Mutating a helical minibinder against phage DNA packaging protein Nu1

The starting design is a 77-residue minibinder whose two helices lie against a mostly helical surface of Nu1. All structures and binding effects described here come from computation, and none has been measured.

Nu1 target sequence: MIVNQKELAQCLGISSRRVRQLKEEGLFKLSQEGRGYGLEKSIQEYIEYKVNAETGRRASISKEEVQAEHEEVKKQISLLKLRKLRRELHEAADVEAFLSDMLIRFKNRLLSLPSKLAMQVMGEEDINAVILIIKRELNLVLEELSAYDPDEIDGQQDDTDEALDEYEEDEEMDG

Starting binder sequence: SSRKERIEELIELIDEILDGIDDIQELIEDVAEEKEEKADPKDKKESAKKLAEILDTLNEAKKIFRKKKERLEELLE

Predicted starting complex, target first:
Amino acid sequence: MIVNQKELAQCLGISSRRVRQLKEEGLFKLSQEGRGYGLEKSIQEYIEYKVNAETGRRASISKEEVQAEHEEVKKQISLLKLRKLRRELHEAADVEAFLSDMLIRFKNRLLSLPSKLAMQVMGEEDINAVILIIKRELNLVLEELSAYDPDEIDGQQDDTDEALDEYEEDEEMDG
Amino acid sequence: SSRKERIEELIELIDEILDGIDDIQELIEDVAEEKEEKADPKDKKESAKKLAEILDTLNEAKKIFRKKKERLEELLE
Repeated sequence: MIVNQKELAQCLGISSRRVRQLKEEGLFKLSQEGRGYGLEKSIQEYIEYKVNAETGRRASISKEEVQAEHEEVKKQISLLKLRKLRRELHEAADVEAFLSDMLIRFKNRLLSLPSKLAMQVMGEEDINAVILIIKRELNLVLEELSAYDPDEIDGQQDDTDEALDEYEEDEEMDG
Repeated sequence: SSRKERIEELIELIDEILDGIDDIQELIEDVAEEKEEKADPKDKKESAKKLAEILDTLNEAKKIFRKKKERLEELLE
């Protein structure tokens, strides 16, 4: 069945302007006679387009993008934990003894790390596996520090916009 | 005095943490040099980038601890 662009738009339930946009993207080939559009063929093309667009949105984040996003989030969490430690090293006299115990445990974990890394990487010949081991062990030490901190020190968010803006250093790498 | 002593303890703990981070960075650099020498050339560039990112994260941590150490030293004045 051959239809014009207006009829095609009506059948698909979209505007004629939208049909024209899709034609510019390469959808809706003219019939063999060069007049109008095959309705059945145009419906198939539209359904494939919608399916591909839906699939593309669901899979818009590749495995590599998801993994990179996870590593970036881990880095940002580690930096936020270190900034939170910095605030607790301010004049929090009421918690000084408690904070000293946290810092002593962190120091001991950090000082034991070189020997632990040396033992784990000695048996690895793949540089990518070595990097993964190093990242994992460092994250464990840094996360241990965060697990000890309360969710908030004073409930104030005076560095909220500055913290968000400071992530711009990590985004400078987009060039 | 007891406040001063607690602040001095925190400063010493930060110094020990900074030294520990330095030791870890040294280990990473030594391991990277050894393992990258044996890696395929195409892996060398990617691994060097990832290792530089790890070292940079540790440098940022050191900056935070150094800045806090300076503020604690100001409290001793």

The binder's first helix lays Leu10, Leu13, Ile17, Ile21, Ile24 and Leu27 along Nu1 from Glu96 to Leu117. Binder Arg6 and Glu16 form salt bridges with target Glu96 and Lys107, respectively, and binder Lys35 hydrogen-bonds to the backbone of target Glu124. From the second helix, Ile54, Leu58 and Phe65 cover target Ile134, Leu138 and Phe106. Each variant is made from the best design so far, called the template, and every mutation is in the binder.

1. Putting valine in place of Ala32 should make predicted binding tighter. The alanine, late in the first helix, has no lasting contact with Nu1, whereas valine reaches target Ile131. Binder Leu51 loses its own contact with that isoleucine, so the likely explanation is that valine covers this hydrophobic spot better. Val32 joins the template.

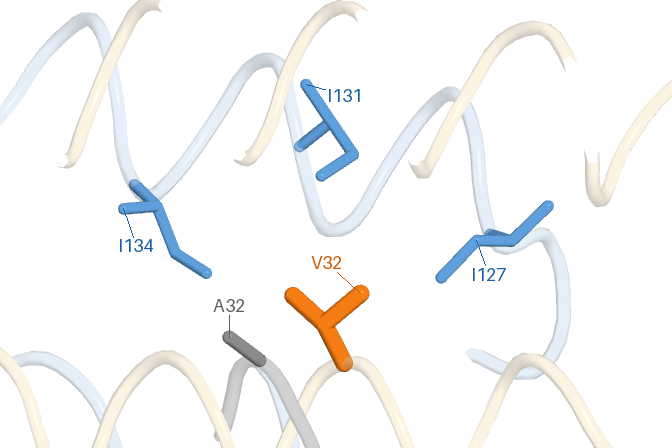
Valine in place of Ala32 near target Ile127, Ile131 and Ile134, with the old side chain gray, the new one orange and target residues blue. These views use one predicted model apiece and draw its polar contacts as dashes; the text counts only contacts that most of the models share.

2. Judged against the template, the variant with leucine in place of Ile17 and methionine in place of Leu27 has a looser predicted hold. In the middle of the first helix, Leu17 keeps target Leu103, Phe106 and Lys107 but loses Leu110. Met27 extends from target Pro114 to Leu117 and Ala118, and binder Lys35 gains a hydrogen bond to the backbone of target Val121. Altered branching at 17 may cost more than those additions return, but the mutations cannot be separated. Neither is kept.

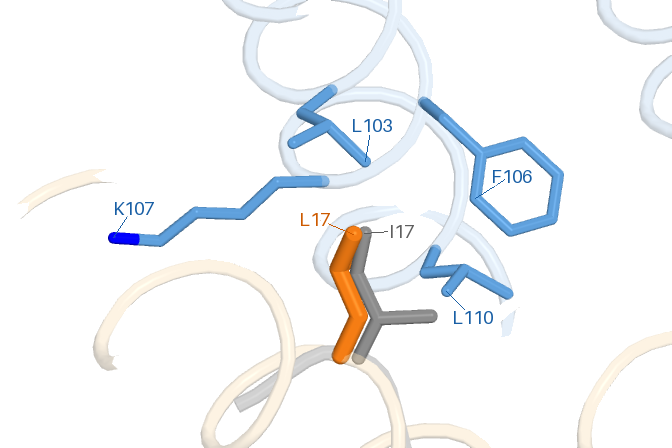
Leucine in place of Ile17, with target Leu103, Phe106, Lys107 and Leu110.

3. Leucine in place of Glu16: a worse binder, by prediction. Both side chains rest against target Lys107, but only glutamate can also pair with its positive charge. The lost salt bridge is the probable cost, and Glu16 stays.

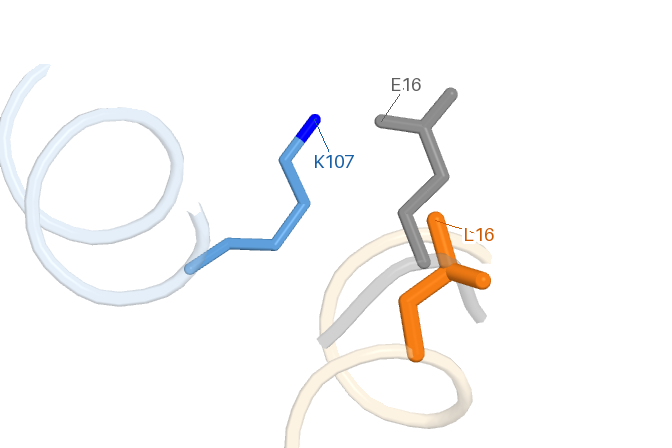
Leucine in place of Glu16, beside target Lys107.

4. Per the model, methionine in place of Ile17 with arginine in place of Lys38 probably lowers affinity a great deal. Methionine meets the same target residues as isoleucine: Leu103, Phe106, Lys107 and Leu110. At the end of the first helix, Arg38 turns a glancing contact with target Glu125 into a salt bridge. These contacts do not explain the drop. Flexible methionine might fit less snugly than isoleucine, though arginine could share the blame. The template is unchanged.

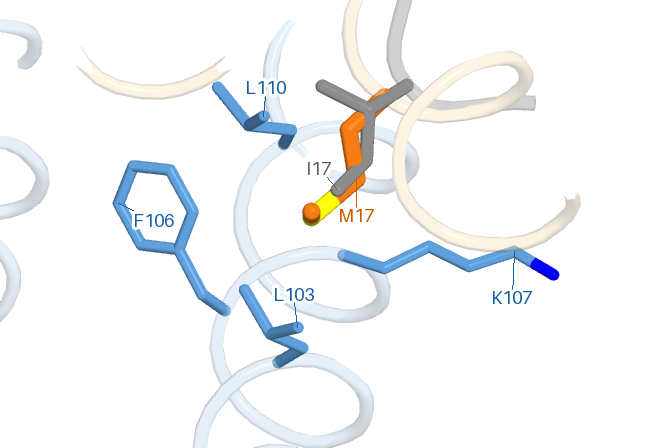
Methionine in place of Ile17, among target Leu103, Phe106, Lys107 and Leu110.

5. Next to the template, the variant with tyrosine in place of Leu13 is predicted to bind worse. This first-helix leucine sits against target Leu103, Ile104 and Lys107, and tyrosine gives up Ile104. New contacts appear elsewhere, from binder Leu10 to target Leu103 and from binder Leu75 to target Ala92. That suggests the bulky ring shifts the binder instead of settling into the space leucine fills. Leu13 stays.

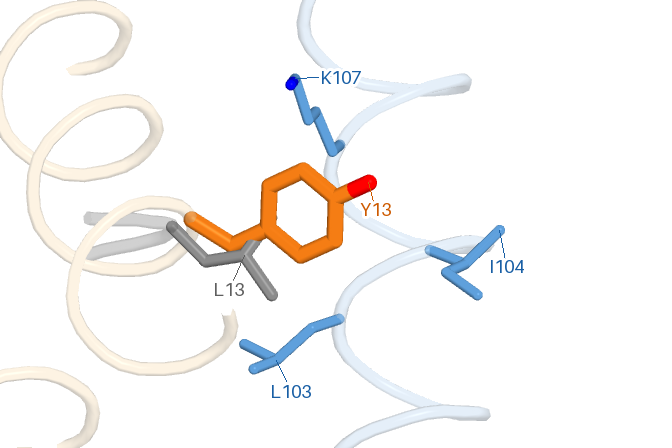
Tyrosine in place of Leu13, with target Leu103, Ile104 and Lys107.

6. It would seem that phenylalanine in place of Leu27, together with glycine in place of Lys50, leaves predicted affinity higher. Leu27 touches only target Pro114 in the template, while the ring also covers Leu117. On the second helix, Lys50 had leaned on target Ile131, and glycine only grazes Ile131 and Lys135. Binder Ile54 now reaches target Ile131, binder Glu53 pairs with target Lys135, and binder Lys35 bonds to the backbone of target Val121, although binder Ile17 loses target Leu110. Broader hydrophobic cover at 27 or room for the second helix to settle could each be responsible. Both mutations enter the template.

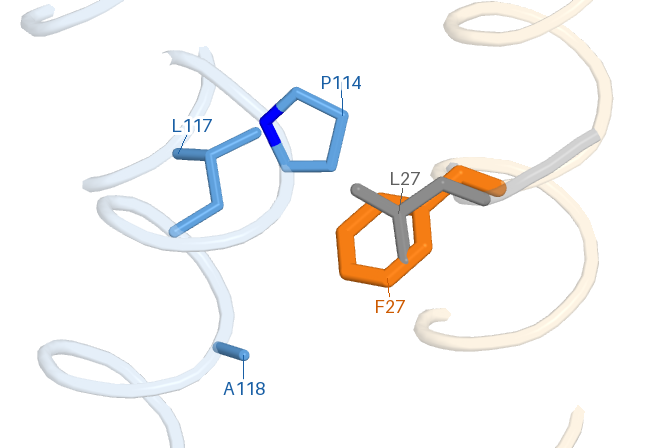
Phenylalanine in place of Leu27, with target Pro114, Leu117 and Ala118.

7. Putting leucine in place of Ile24 and leucine in place of Phe27 should make little difference to predicted binding. Position 24 keeps target Leu113 and Pro114 but lets go of Leu110, while position 27 keeps Pro114 and lets go of Leu117. The ring therefore looks dispensable, at least alongside Leu24, which cautions against crediting it alone for the previous gain. The template keeps Ile24 and Phe27.

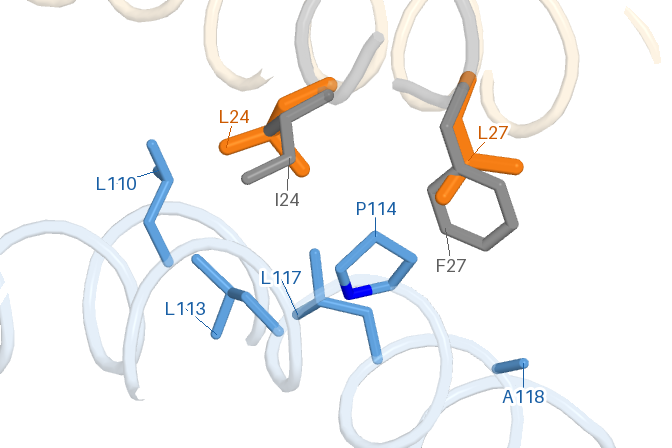
Leucine in place of both Ile24 and Phe27, with target Leu110, Leu113, Pro114, Leu117 and Ala118.

8. Judged against the template, the variant with tyrosine in place of Glu9 has a modelled hold that is neither firmer nor looser. The glutamate, early in the first helix, makes no consistent contact, and tyrosine just brushes target Ser100 and Ile104. It probably buries too little surface to matter, and it is not kept.

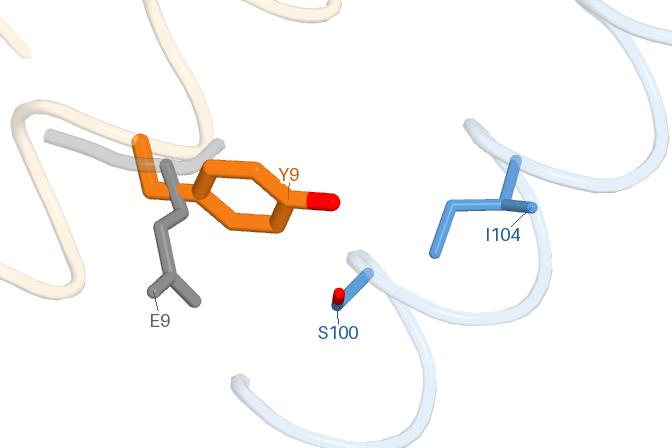
Tyrosine in place of Glu9, near target Ser100 and Ile104.

9. Glutamine in place of Ile24: essentially no change in computed binding. Glutamine lies against target Leu110, Leu113 and Pro114, just as isoleucine does. Its methylene groups may supply the packing while the amide stays within reach of water. The template stands.

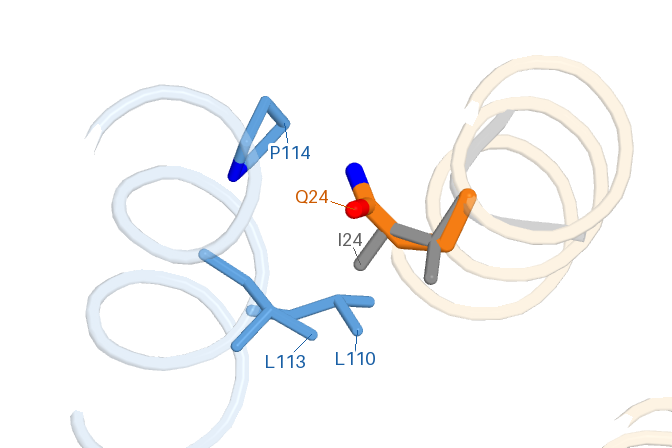
Glutamine in place of Ile24, with target Leu110, Leu113 and Pro114.

10. Per the model, glutamine in place of Glu74 probably does not alter affinity. Near the end of the second helix, neither residue has a stable partner on Nu1, so removing the charge seems to disturb nothing. Glu74 remains.

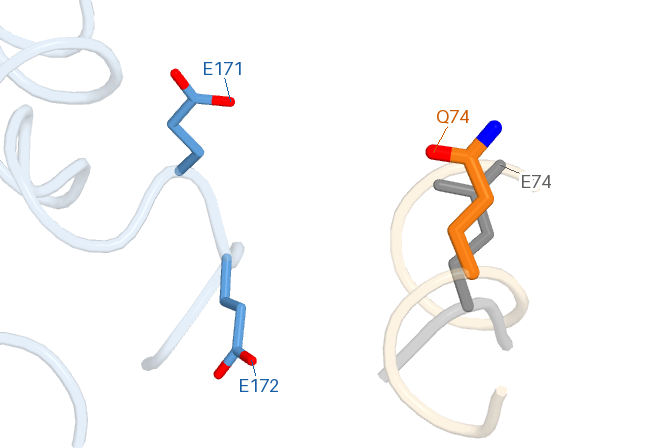
Glutamine in place of Glu74, with target Glu171 and Glu172.

11. Next to the template, the variant with aspartate in place of Glu74 is expected to bind about equally well. This mutation keeps the charge and shortens the side chain, again without engaging Nu1. Both results at 74 fit a position outside the interface, and aspartate is not adopted either.

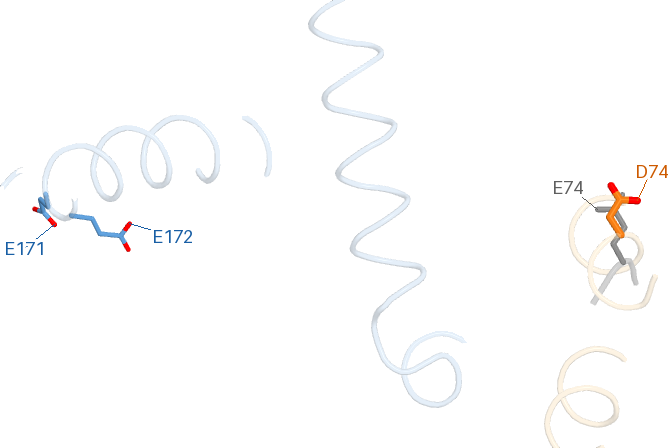
Aspartate in place of Glu74, with target Glu171 and Glu172.

12. It would seem that lysine in place of Arg6, plus lysine in place of Ile54, leaves predicted affinity far lower. Arg6's salt bridge to target Glu96 dwindles to a faint contact. Lys54 retains target Lys135 and Leu138 and hydrogen-bonds to Asn139, but loses Ile131 and Ile134. Binder Lys35 and Ser47 also come off target Ile127, and Lys35 loses its bond to target Val121. Added hydrophobic contacts from binder Ile17 and Ile28 apparently cannot compensate. A charge in a hydrophobic patch is a plausible cause, but the lost salt bridge may matter too. Both mutations are dropped.

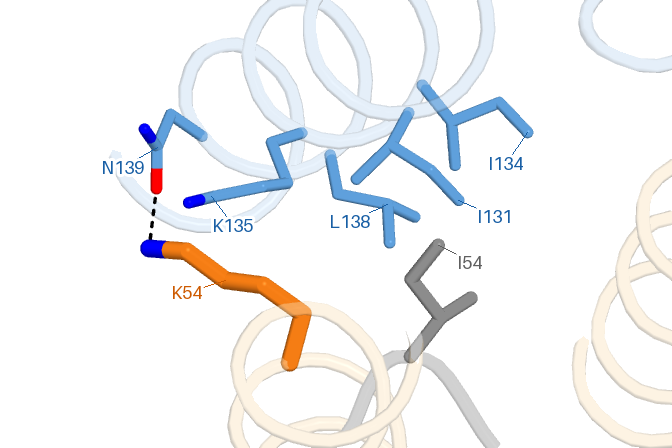
Lysine in place of Ile54, with target Ile131, Ile134, Lys135, Leu138 and Asn139.

13. Putting glutamate in place of both Arg3 and Arg71 should leave modelled binding much the same. Arg3 pairs with target Glu96 in the template, so Glu3 brings like charges together. Position 71 stays clear of Nu1 before and after, and binder Thr57 gains contact with target Leu138. The charge reversal may be cheap because the tip of a helix tends to be mobile and exposed to water. Neither mutation is carried forward.

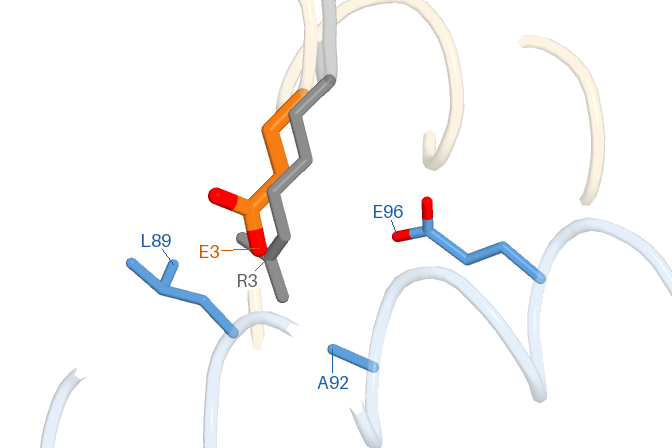
Glutamate in place of Arg3, with target Leu89, Ala92 and Glu96.

14. Judged against the template, the variant with glutamate in place of Gly50 has about the same predicted grip. Where glycine hardly reaches, glutamate rests on target Ile131 and forms a salt bridge with Lys135. However, binder Leu10, Ile14 and Lys35 lose contact with target Leu99, Leu103 and Ile127, respectively. The gains and losses may cancel, and Gly50 stays.

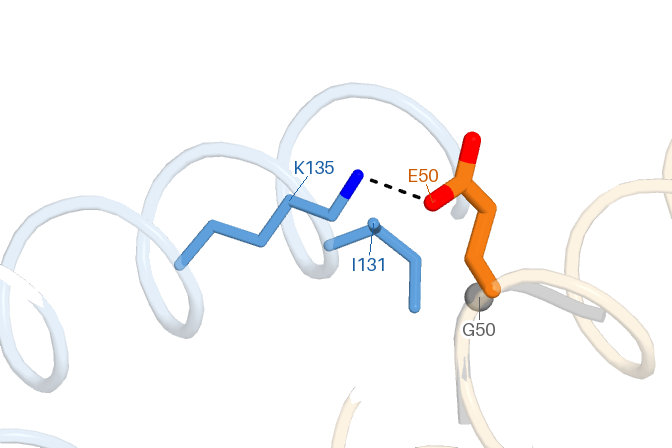
Glutamate in place of Gly50, beside target Ile131 and Lys135.

15. Phenylalanine in place of Leu10: no real change in predicted binding. Leucine contacts target Glu96, Leu99 and Ser100, while the ring goes to Leu103 instead. Binder Ile14 loses that same target leucine, and binder Arg3 loses its bridge to target Glu96. This looks like one arrangement traded for a comparable one, and Leu10 is retained.

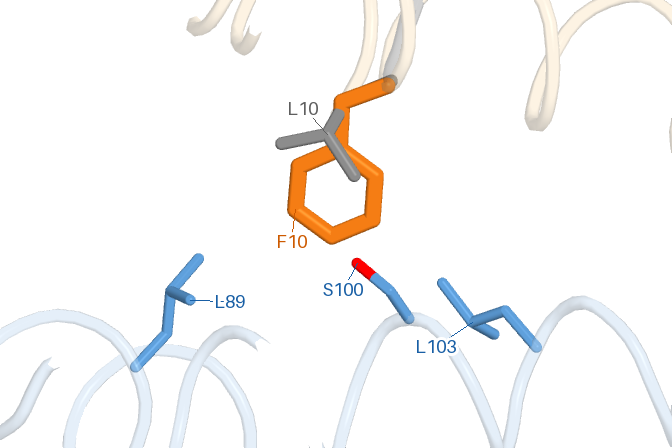
Phenylalanine in place of Leu10, with the old binder laid onto the new pose, near target Leu89, Ser100 and Leu103.

16. Per the model, valine in place of Glu46 with lysine in place of Phe65 probably does not change affinity. Both sit on the second helix, where either residue at 46 only skims target Asn128. Lys65 keeps target Phe106 but gives up the ring's contacts with Leu103 and Leu145, while binder Thr57 picks up target Leu138. Lysine's hydrocarbon stem may partly stand in for the ring. Neither mutation is kept.

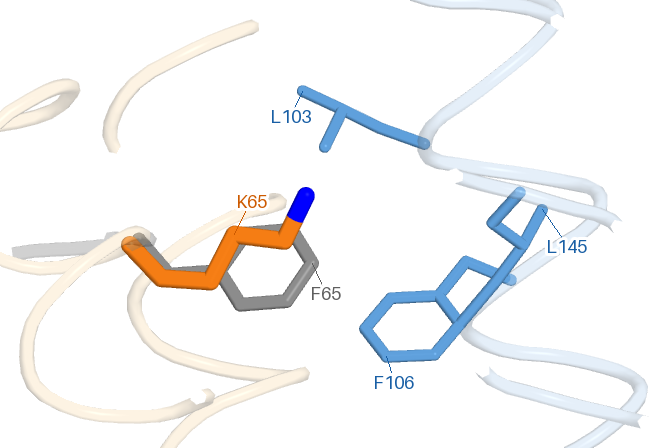
Lysine in place of Phe65, with target Leu103, Phe106 and Leu145.

17. Next to the template, the variant with phenylalanine in place of Ile17 is predicted to bind far worse. The ring keeps target Leu103 and Phe106 and exchanges Lys107 for Leu110, while binder Phe65 moves from target Phe106 to Met102. Here the loss belongs to position 17 alone. Since the leucine and methionine variants also fall behind, a reasonable inference is that this site needs isoleucine's compact, beta-branched shape as well as its hydrophobicity. Ile17 stays.

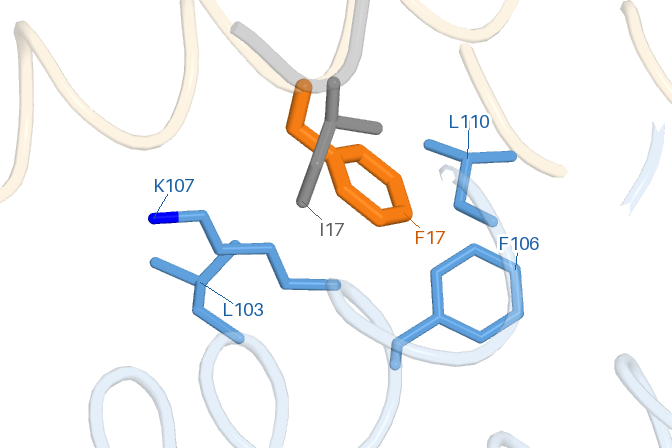
Phenylalanine in place of Ile17, among target Leu103, Phe106, Lys107 and Leu110.

18. It would seem that leucine in place of Ile24, with lysine in place of Arg71, leaves predicted affinity higher. Leu24 again holds target Leu113 and Pro114 and releases Leu110. Lys71 forms a salt bridge with target Asp151, where arginine had no regular partner. That bridge is an appealing explanation, but neither mutation is tested alone, and in variant 7 a benefit from Leu24 could have offset the loss of Phe27. Both are kept.

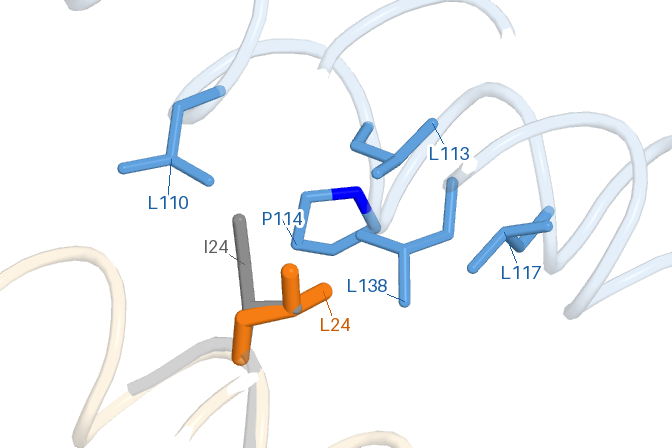
Leucine in place of Ile24, with target Leu110, Leu113, Pro114, Leu117 and Leu138.

Variant 18 is the best design overall. It differs from the start by Leu24, Phe27, Val32, Gly50 and Lys71, and it is predicted to bind far better, with a confidently modelled interface.

Final binder sequence: SSRKERIEELIELIDEILDGIDDLQEFIEDVVEEKEEKADPKDKKESAKGLAEILDTLNEAKKIFRKKKEKLEELLE

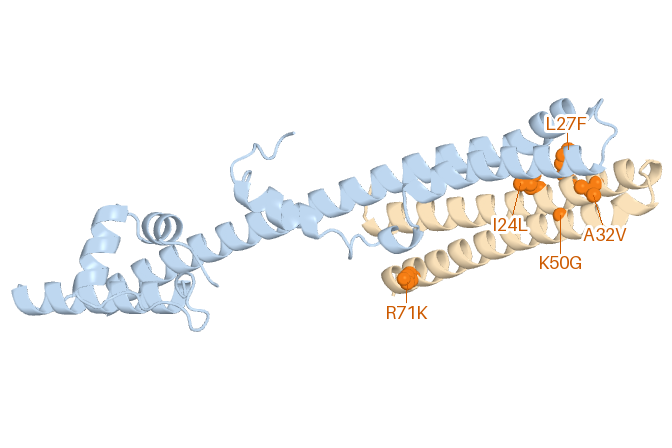
The whole final complex, with Nu1 pale blue, the binder pale orange and the side chains that differ from the start as orange spheres.

For a Nu1 binder, the predictions favor a long hydrophobic face with closely fitted aliphatic side chains at its center. That means binder Ile17 against target Leu103 and Phe106, binder Leu13 against target Leu103 and Ile104, and probably binder Ile54 against target Ile131 and Ile134. Valine at 32 extends that face and is the one gain traced to a single mutation. Phe27 with Gly50, and Leu24 with Lys71, are favored as pairs.

Around that core, the predictions favor matching polar groups: most clearly binder Glu16 for target Lys107, and less certainly binder Arg6 for target Glu96 and binder Lys71 for target Asp151. Binder Lys35 also bonds to the target backbone at Val121, Met122 and Glu124, though no variant replaces it. Binder positions 3, 9, 10, 24, 46, 65 and 74 appear to tolerate the substitutions tried. The changes to avoid are aromatic rings at 13 or 17, other reshaping of Ile17, removing the acid at 16, and probably a charge at 54. Extra contacts alone do not reliably improve predicted binding.